# Side-chain changes in a minibinder against phosphoribosylglycinamide formyltransferase 1

The starting design was an 84-residue helical minibinder, modelled against phosphoribosylglycinamide formyltransferase 1.

Target sequence: MGRGPIVFVTEGGEHIWAIINSLADRFGPFTVVLETPYAKRELLIRRARKLGWFSVIGQLGTMVLIRIGKRLLNGSIERIVAEEKLETRPRAGQEIVSVSSADGPELAETVRRLEPAVVFLAGCRLVSASTLAGIPCPVVNYHSGINPKYRGMNGGYWALATGDRENFGSTVHLVDAGVDTDAVLYQSRGTPGKSDTIASYAMRQAAFSRDICAKAIEDALSGTLAPIDTGLPSRQWYHPTVWGYLWTGIRRGVW

Starting binder sequence: EEPRFEITYEDLRKVFERAKGAKSPQEFMLYLSLFSALFFFRRFGLKLSREDVEELKEEYREAFEAFGLDFSDMEELFDELFNN

Predicted complex (target, then binder):
Amino acid sequence: MGRGPIVFVTEGGEHIWAIINSLADRFGPFTVVLETPYAKRELLIRRARKLGWFSVIGQLGTMVLIRIGKRLLNGSIERIVAEEKLETRPRAGQEIVSVSSADGPELAETVRRLEPAVVFLAGCRLVSASTLAGIPCPVVNYHSGINPKYRGMNGGYWALATGDRENFGSTVHLVDAGVDTDAVLYQSRGTPGKSDTIASYAMRQAAFSRDICAKAIEDALSGTLAPIDTGLPSRQWYHPTVWGYLWTGIRRGVW
Amino acid sequence: EEPRFEITYEDLRKVFERAKGAKSPQEFMLYLSLFSALFFFRRFGLKLSREDVEELKEEYREAFEAFGLDFSDMEELFDELFNN
């Protein structure tokens, strides 16, 4: 069990494990901090307070469709995994530290103990300024969307749904406590496969984004992290409602 | 091999009829959310396993509970549609 220069923070997911395992091939084994997702009821209540009950009910349909669709559309995801030779599960012997939340003292304590050169976030809850203050090394995040234009949820889907296919891709960016300081480090752009849907876009994006994740880590290790200005407008996106998703699919063929 | 459930037009009709009897706007929209998900599964010929049906039911039960709604009518609908 090697102690690497990386601490990787996530709630999990097959496309995230594809990135983790790719990075382990490049940098050697490292610790993964695995957070407990919000309870479903708690998540619904939090979202309803922020977005209103109508939107949350519509998003429920899409969330169910994506989750069940992944199992039912397994052939499309399996094709991506085979074509790109991805490893989508934890490897035997993977060092995992379980925490109740990525945001809070447990993460800072883990970072203090392990003394990594970089903390890498992907597919986890937002990390507050107070938690970040306890982390003395660079913090970067992998996002399945071209930031700042496709911040939030389903960035690959929204790029396609709005007719902005050239911005189907992913971003690695700095994580900072301040407004306008989550600065882009690298972006990768690609093309969805003909059979890809909202259930498989994230896997496709992860597959062509492995190199930008590695580049950001190399820069962190060498102290050469250098944000760029994308020139793109900023917009926050949310899960589509199931009604909006069906309408767009029928009208534009984007699924 | 696990049973697989195909969503029929009759299944969609039954969901819509239950939605018309909803006692609140939240309940009505929850039925329409379910209708839309099942419509997608039918549209793309996707068959649900017993596990998929139970997951779908549990997701909606949790949503009803979060909004303080009685799930018994939708639970009865699931039993009717999937003969569980």
């Amino acid at each position: 069990m090697g102690r690497g220069p990386i601490v990787f923070v996530t709630e999990g997911g097959e496309h995230i494990w594809a990135i983790i395992n790719s990075l382990a091939d490049r940098f050697g084994p490292f610790t993964v901090v695995l957070e407990t997702p919000y309870a479903k009821r708690e998540l619904l209540i939090r979202r309803a307070r922020k977005l209103g009950w109508f939107s949350v009910i519509g998003q429920l349909g899409t969330m169910v469709l994506i989750r069940i669709g992944k199992r039912l559309l397994n052939g499309s995801i399996e094709r991506i995994v085979a074509e790109e030779k991805l490893e989508t599960r934890p490897r035997a012997g993977q060092e995992i530290v379980s925490v109740s939340s990525a945001d809070g003292p447990e993460l800072a304590e883990t970072v203090r103990r392990l003394e990594p050169a970089v903390v890498f976030l992907a597919g986890c809850r937002l990390v507050s300024a107070s938690t970040l203050a306890g982390i003395p090394c660079p913090v970067v995040n992998y996002h399945s969307g071209i930031n700042p234009k496709y911040r939030g949820m389903n960035g690959g889907y929204w790029a396609l749904a709005t007719g902005d296919r050239e911005n189907f891709g992913s971003t690695v960016h700095l994580v900072d406590a301040g407004v306008d300081t989550d600065a882009v480090l690298y972006q990768s752009r690609g093309t969805p496969g003909k059979s890809d849907t909202i259930a498989s876009y994230a896997m496709r994006q992860a597959a062509f984004s492995r190199d930008i994740c590695a580049k950001a880590i190399e820069d962190a290790l060498s102290g050469t992290l250098a944000p760029i200005d994308t020139g793109l407008p900023s917009r926050q996106w949310y899960h589509p409602t199931v009604w909006g998703y069906l309408w767009t699919g029928i009208r534009r063929g984007v699924w | 091999e696990e049973p697989r459930f195909e969503i029929t037009y009759e299944d969609l009709r039954k969901v819509f009829e239950r939605a018309k009897g909803a006692k609140s706007p939240q309940e009505f929209m929850l039925y329409l959310s379910l209708f839309s998900a099942l419509f997608f599964f039918r549209r793309f010929g996707l068959k649900l396993s017993r596990e998929d049906v139970e997951e779908l039911k549990e997701e909606y039960r949790e949503a009803f509970e979060a909004f303080g709604l009685d799930f018994s009518d939708m639970e009865e609908l699931f039993d009717e549609l999937f003969n569980n």

The binder's second helix lay across a largely hydrophobic surface. Near its beginning, P25, Q26, M29 and L30 met a patch formed by target W53, F54 and I57. Farther along, F40 rested against target L65, Y245, L246 and W255, while F41, F44 and the loop residue L46 reached target I68, L72, L73 and W255 between them. The third helix added nonpolar contacts through L56 and F67, and its acidic residues paired with target K40, R67 and R71.

All structures and effects on binding described here were computed, and none was measured. Each round tested a mutation against the baseline, the best design up to that point.

## Round 1: E55→L

E55→L, in the third helix, ranked about level with the baseline. The glutamate had formed salt bridges with target R67 and R71, whereas leucine lay against R67 and I68. Binder L46 also lost contact with target L73. Arginine has a nonpolar stem beneath its charged tip, so hydrophobic contact may have compensated for the lost charge pairing. E55 was retained.

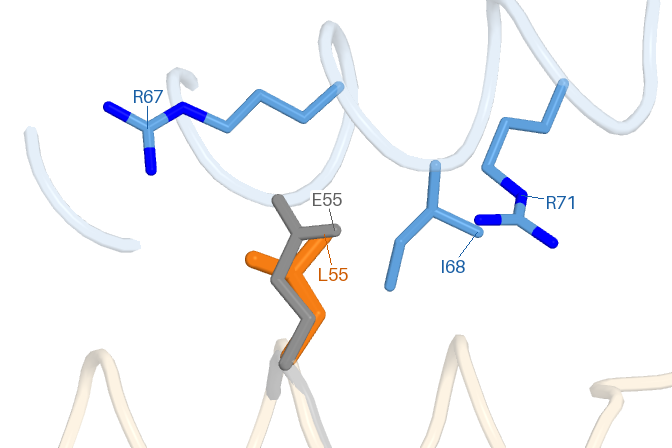
E55→L beside target R67, I68 and R71, with the old side chain in gray, the new one in orange and target residues in blue. Here and below, any dashes link polar atoms that lie close in one sampled model; the text counts only contacts that most of the models share.

## Round 2: R4→K

With R4→K, the design scored much as before. This arginine, in a loop near the binder's N-terminus, had only grazed target L72, and lysine found no consistent partner. Binder F41 picked up target L65. Exchanging positive side chains at the edge of the interface seemed to matter little, and the baseline stood.

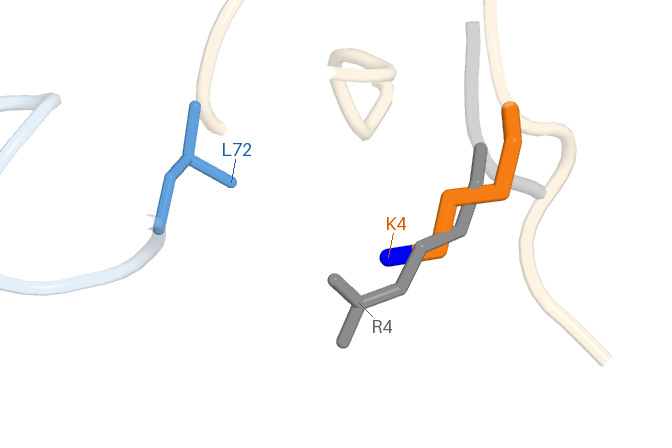
R4→K shown with target L72.

## Round 3: L56→P

L56→P left predicted binding essentially unchanged. Like leucine, proline sat against target V64 and I68. Binder S33 and A37 gained packing against the target, while L46, E55 and E59 each lost a contact. Proline usually disturbs a helix, but it preserved a nonpolar surface here, and the surrounding shifts may have balanced out. The mutation was not adopted.

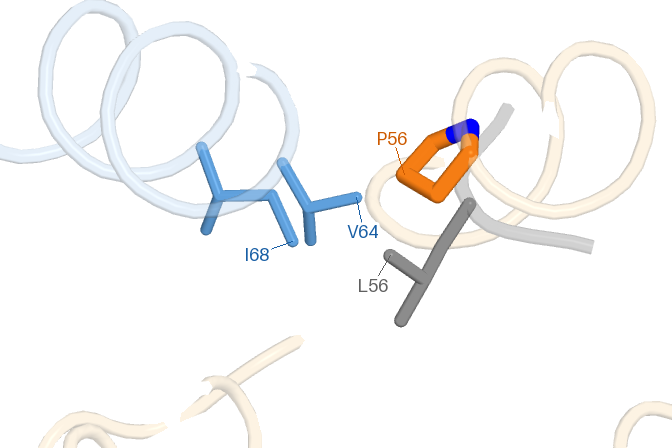
L56→P shown with target V64 and I68.

## Round 4: F40→Q

The F40→Q variant ranked far worse than the baseline. From the second helix, phenylalanine had bridged target L65 and the cluster of Y245, L246 and W255. With glutamine, the binder could not be placed reliably, so no new contacts could be described. A polar amide is probably a poor substitute for a ring in such hydrophobic surroundings. F40 stayed.

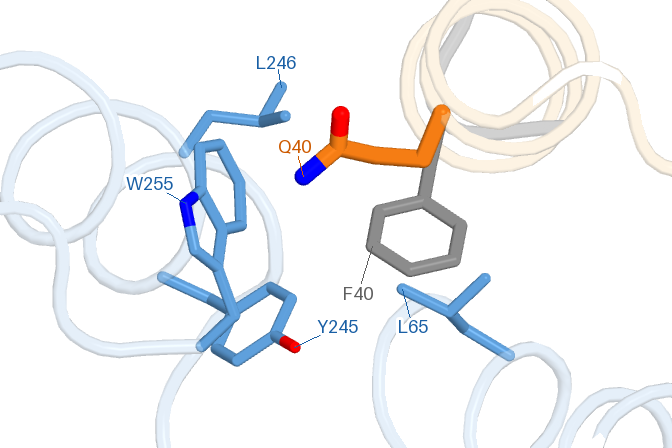
F40→Q shown with target L65, Y245, L246 and W255.

## Round 5: L56→H

L56→H scored far below the baseline and was discarded. Leucine had covered target V64 and I68, but the histidine variant yielded no trustworthy model of the complex. Since proline had been tolerated, leucine's exact shape was apparently unnecessary. More likely, histidine's polar, bulkier ring was ill suited to these aliphatic neighbours.

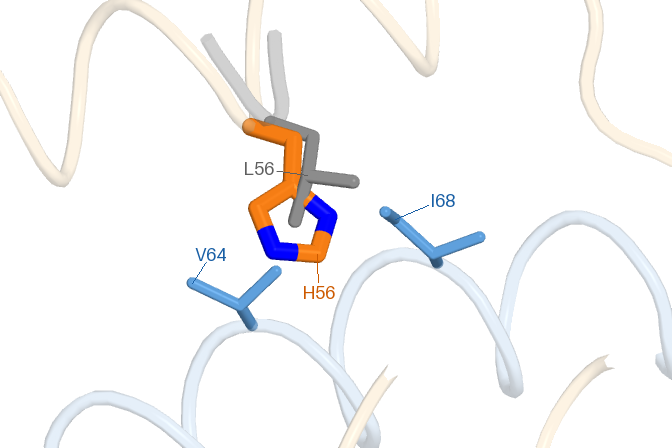
L56→H shown with target V64 and I68.

## Round 6: M29→A

M29→A outperformed the baseline in silico by a wide margin. Methionine, early in the second helix, had touched target W53, F54, I57 and W243. Alanine still reached W53, F54 and I57, and binder L32 took over the contact with W243. The long side chain may have crowded this aromatic patch, whereas a methyl group, which also favors helix formation, could let the helix settle more comfortably. The variant became the new baseline.

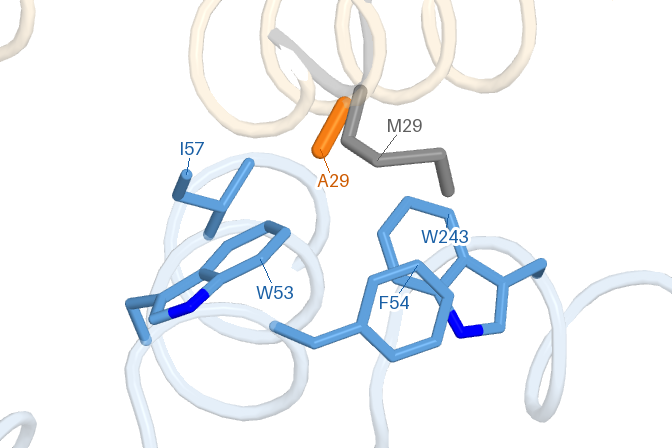
M29→A shown with target W53, F54, I57 and W243.

## Round 7: F40→W

F40→W was predicted to bind worse than the new baseline. Tryptophan met the same target residues as phenylalanine did in that design: L65, L73, Y245, L246 and W255. Farther back along the helix, however, binder A29 lost target F54. The larger ring may have nudged the helix out of position, although the local contacts alone did not explain the decline. Phenylalanine was kept.

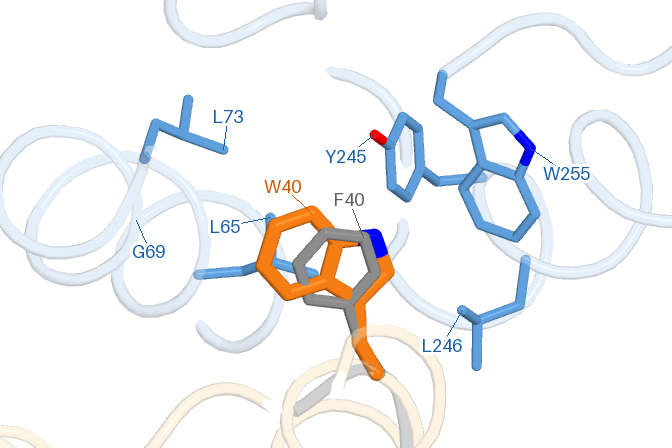
F40→W shown with target L65, G69, L73, Y245, L246 and W255.

## Round 8: F44→L

Making F44→L, at the end of the second helix, produced a design that ranked far worse. Phenylalanine had rested on target W255, but leucine made no lasting contact with the target. Binder A29 and L32 also parted from target F54 and W243, respectively. The contact between aromatic rings may have helped to seat the whole helix. The baseline was unchanged.

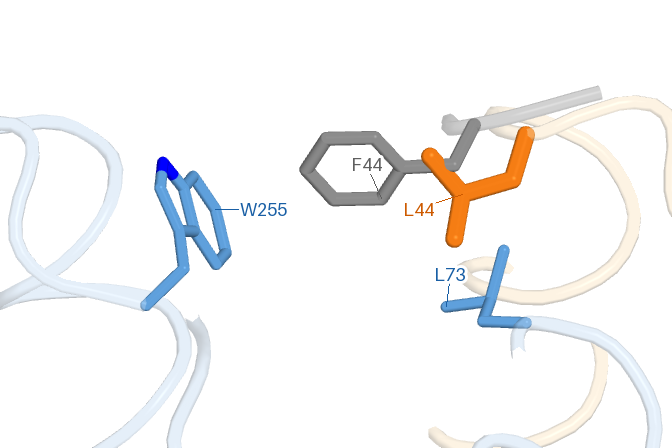
F44→L shown with target L73 and W255.

## Round 9: F44→I

F44→I underperformed the baseline in silico. Isoleucine touched target L72 in place of W255, and binder L56 gained target V64, while the same A29 and L32 contacts disappeared as with leucine. The new packing may explain why this decline was smaller. Neither aliphatic replacement reached W255, suggesting that phenylalanine's length and flat face mattered. F44 remained.

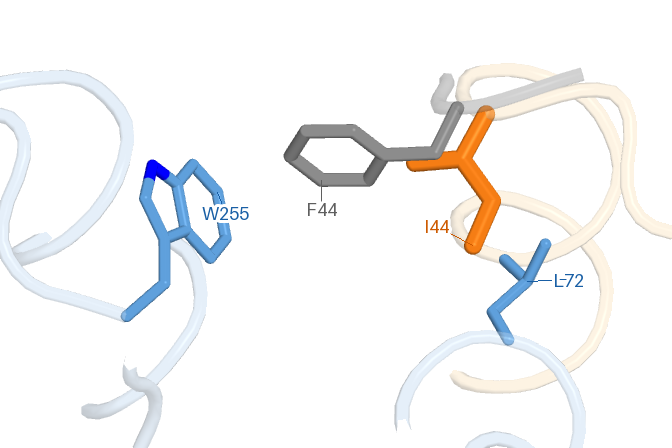
F44→I shown with target L72 and W255.

## Round 10: L46→Y

L46→Y, in the loop between the second and third helices, scored far above the baseline. Leucine had contacted target L72 and L73. Tyrosine gave up L73 but lay along I68, G69, R71 and L72, forming hydrogen bonds with R71 and the backbone of I68. Binder F41 gained target G69, although binder R4 came close to the similarly charged target R71.

Tyrosine combines a broad ring with a hydroxyl group, which plausibly suited a site where nonpolar surface adjoins polar groups. The mutation joined M29→A in the baseline.

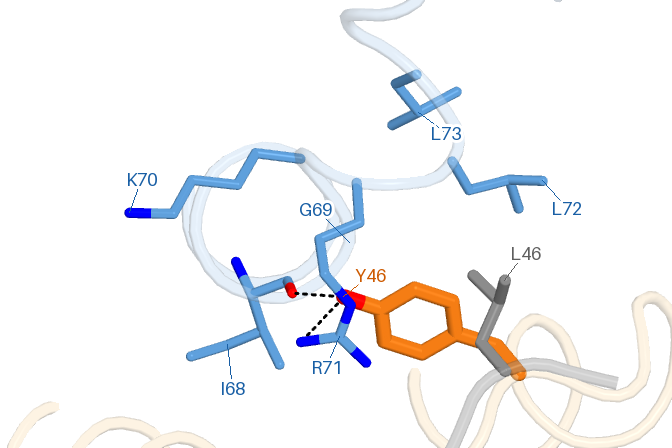
L46→Y shown with target I68, G69, K70, R71, L72 and L73.

## Round 11: A37→I

The design carrying A37→I ranked better than the baseline. Alanine, midway along the second helix, had scarcely reached target G61, L65 and V242. Isoleucine fitted against G61, V64 and L65, probably filling space left open beside the target's glycine. That gain apparently outweighed the loss of hydrogen bonds from binder S33 to the backbone of target I57 and G61. I37 was carried forward with A29 and Y46.

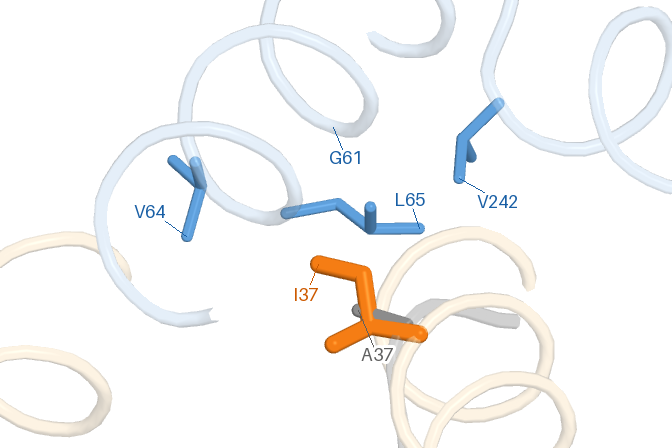
A37→I shown with target G61, V64, L65 and V242.

## Round 12: F40→M

F40→M scored below this baseline and was set aside. Methionine kept target L65, L246 and W255 but lost L72 and Y245. Binder F41 gained target L65, while binder R43 and Y46 lost their packing on target I250 and I68, respectively. A slender, flexible chain seemed unable to cover the site as fully as the ring had.

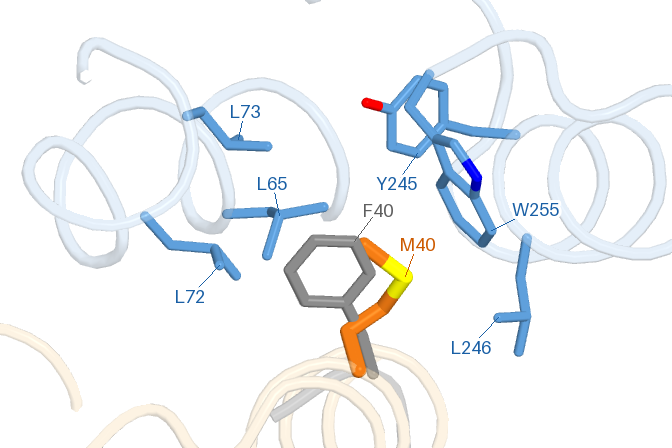
F40→M shown with target L65, L72, L73, Y245, L246 and W255.

## Round 13: I37→V

Predicted binding hardly moved with I37→V. Valine retained target G61 and L65 but fell short of V64, and binder F39 lost target L246. Both valine and isoleucine branch close to the backbone, so filling the space near G61 and L65 may have mattered more than reaching V64. Isoleucine stayed in the baseline.

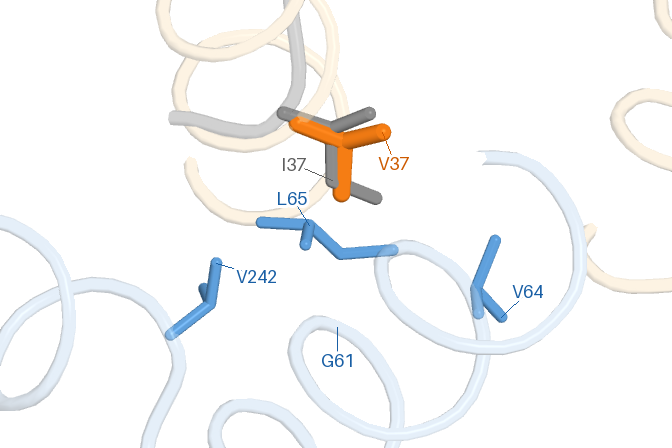
I37→V shown with target G61, V64, L65 and V242.

## Round 14: F40→L

F40→L ranked worse than the baseline. Leucine preserved contact with target L65, Y245, L246 and W255 but not L72. As with methionine, binder F41 gained target L65 and Y46 stopped packing against target I68. Together with the glutamine, tryptophan and methionine variants, this suggested that the site needed phenylalanine's size and shape as well as its hydrophobicity. F40 was retained.

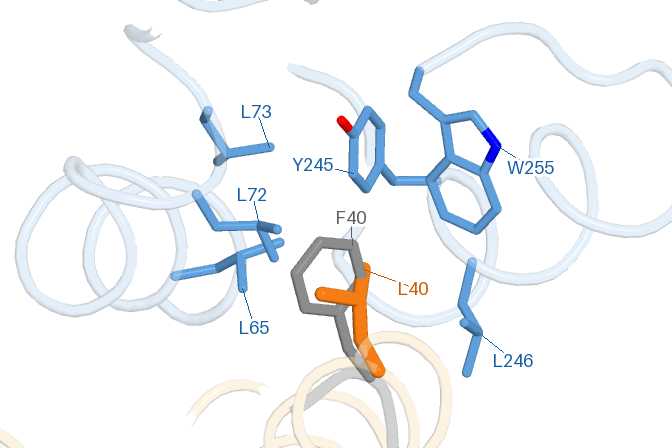
F40→L shown with target L65, L72, L73, Y245, L246 and W255.

## Round 15: L32→K

L32→K, in the second helix, scored on a par with the baseline. Leucine had touched target F54 and W243, and lysine kept only W243. In the third helix, E59 gained packing on target R67 as E55 lost it, and L56 lost target I68. Lysine's hydrocarbon stem can lie against tryptophan with its charge in solvent, which may explain the tolerance. The mutation was not kept.

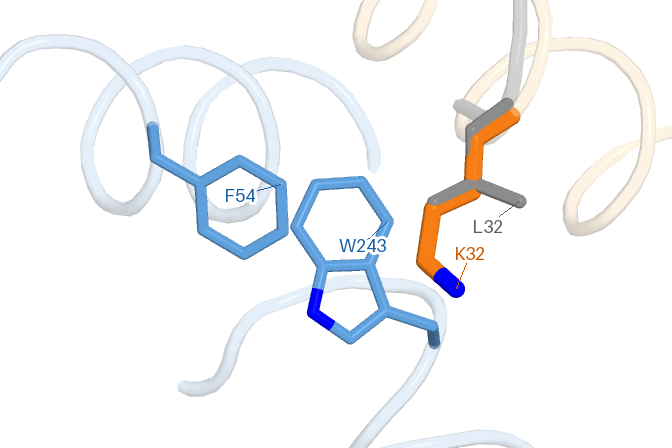
L32→K shown with target F54 and W243.

## Round 16: K47→N

K47→N ranked neither appreciably better nor worse. This loop lysine had made a backbone hydrogen bond with target R71, whereas asparagine only brushed that residue. The unchanged standing suggested that neither the bond nor the lysine's charge contributed much. The baseline stayed as it was.

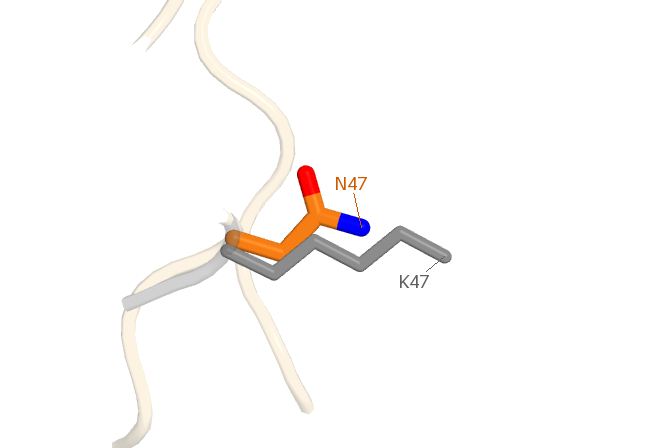
K47→N, with no target residue near enough to be drawn.

## The final design and what the target favors

The best design carried M29→A + L46→Y + A37→I. It ranked far better than the starting design, and its interface was predicted with confidence.

Final binder sequence: EEPRFEITYEDLRKVFERAKGAKSPQEFALYLSLFSILFFFRRFGYKLSREDVEELKEEYREAFEAFGLDFSDMEELFDELFNN

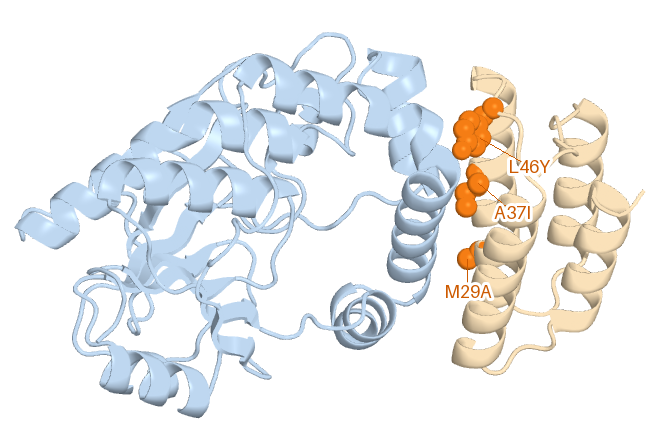
The final complex, with the target in pale blue, the binder in pale orange and side chains that differ from the start as orange spheres.

The predictions favor a closely fitted hydrophobic face on the binder's second helix. Position 29 does best with a small side chain against target F54 and I57, while position 37 suits a branched one, isoleucine or valine, against target G61 and L65. Phenylalanine is preferred at position 40, among target L65, L72, Y245, L246 and W255, and at position 44, beside target W255. In the following loop, tyrosine at position 46 offers both packing and hydrogen bonds around target I68 and R71.

On the third helix, the models favor a nonpolar residue at position 56, facing target I68. Acidic neighbours pair with target R41, R67 and R71, though the salt bridges from binder E55 could be traded for packing. Binder positions 4, 32 and 47 also tolerated the substitutions tried.

The predictions argue against methionine's bulk at position 29, alanine's short reach at 37, histidine at 56, and leucine or isoleucine at 44. At position 40, polar, aliphatic and larger aromatic replacements were all predicted to bind worse than phenylalanine.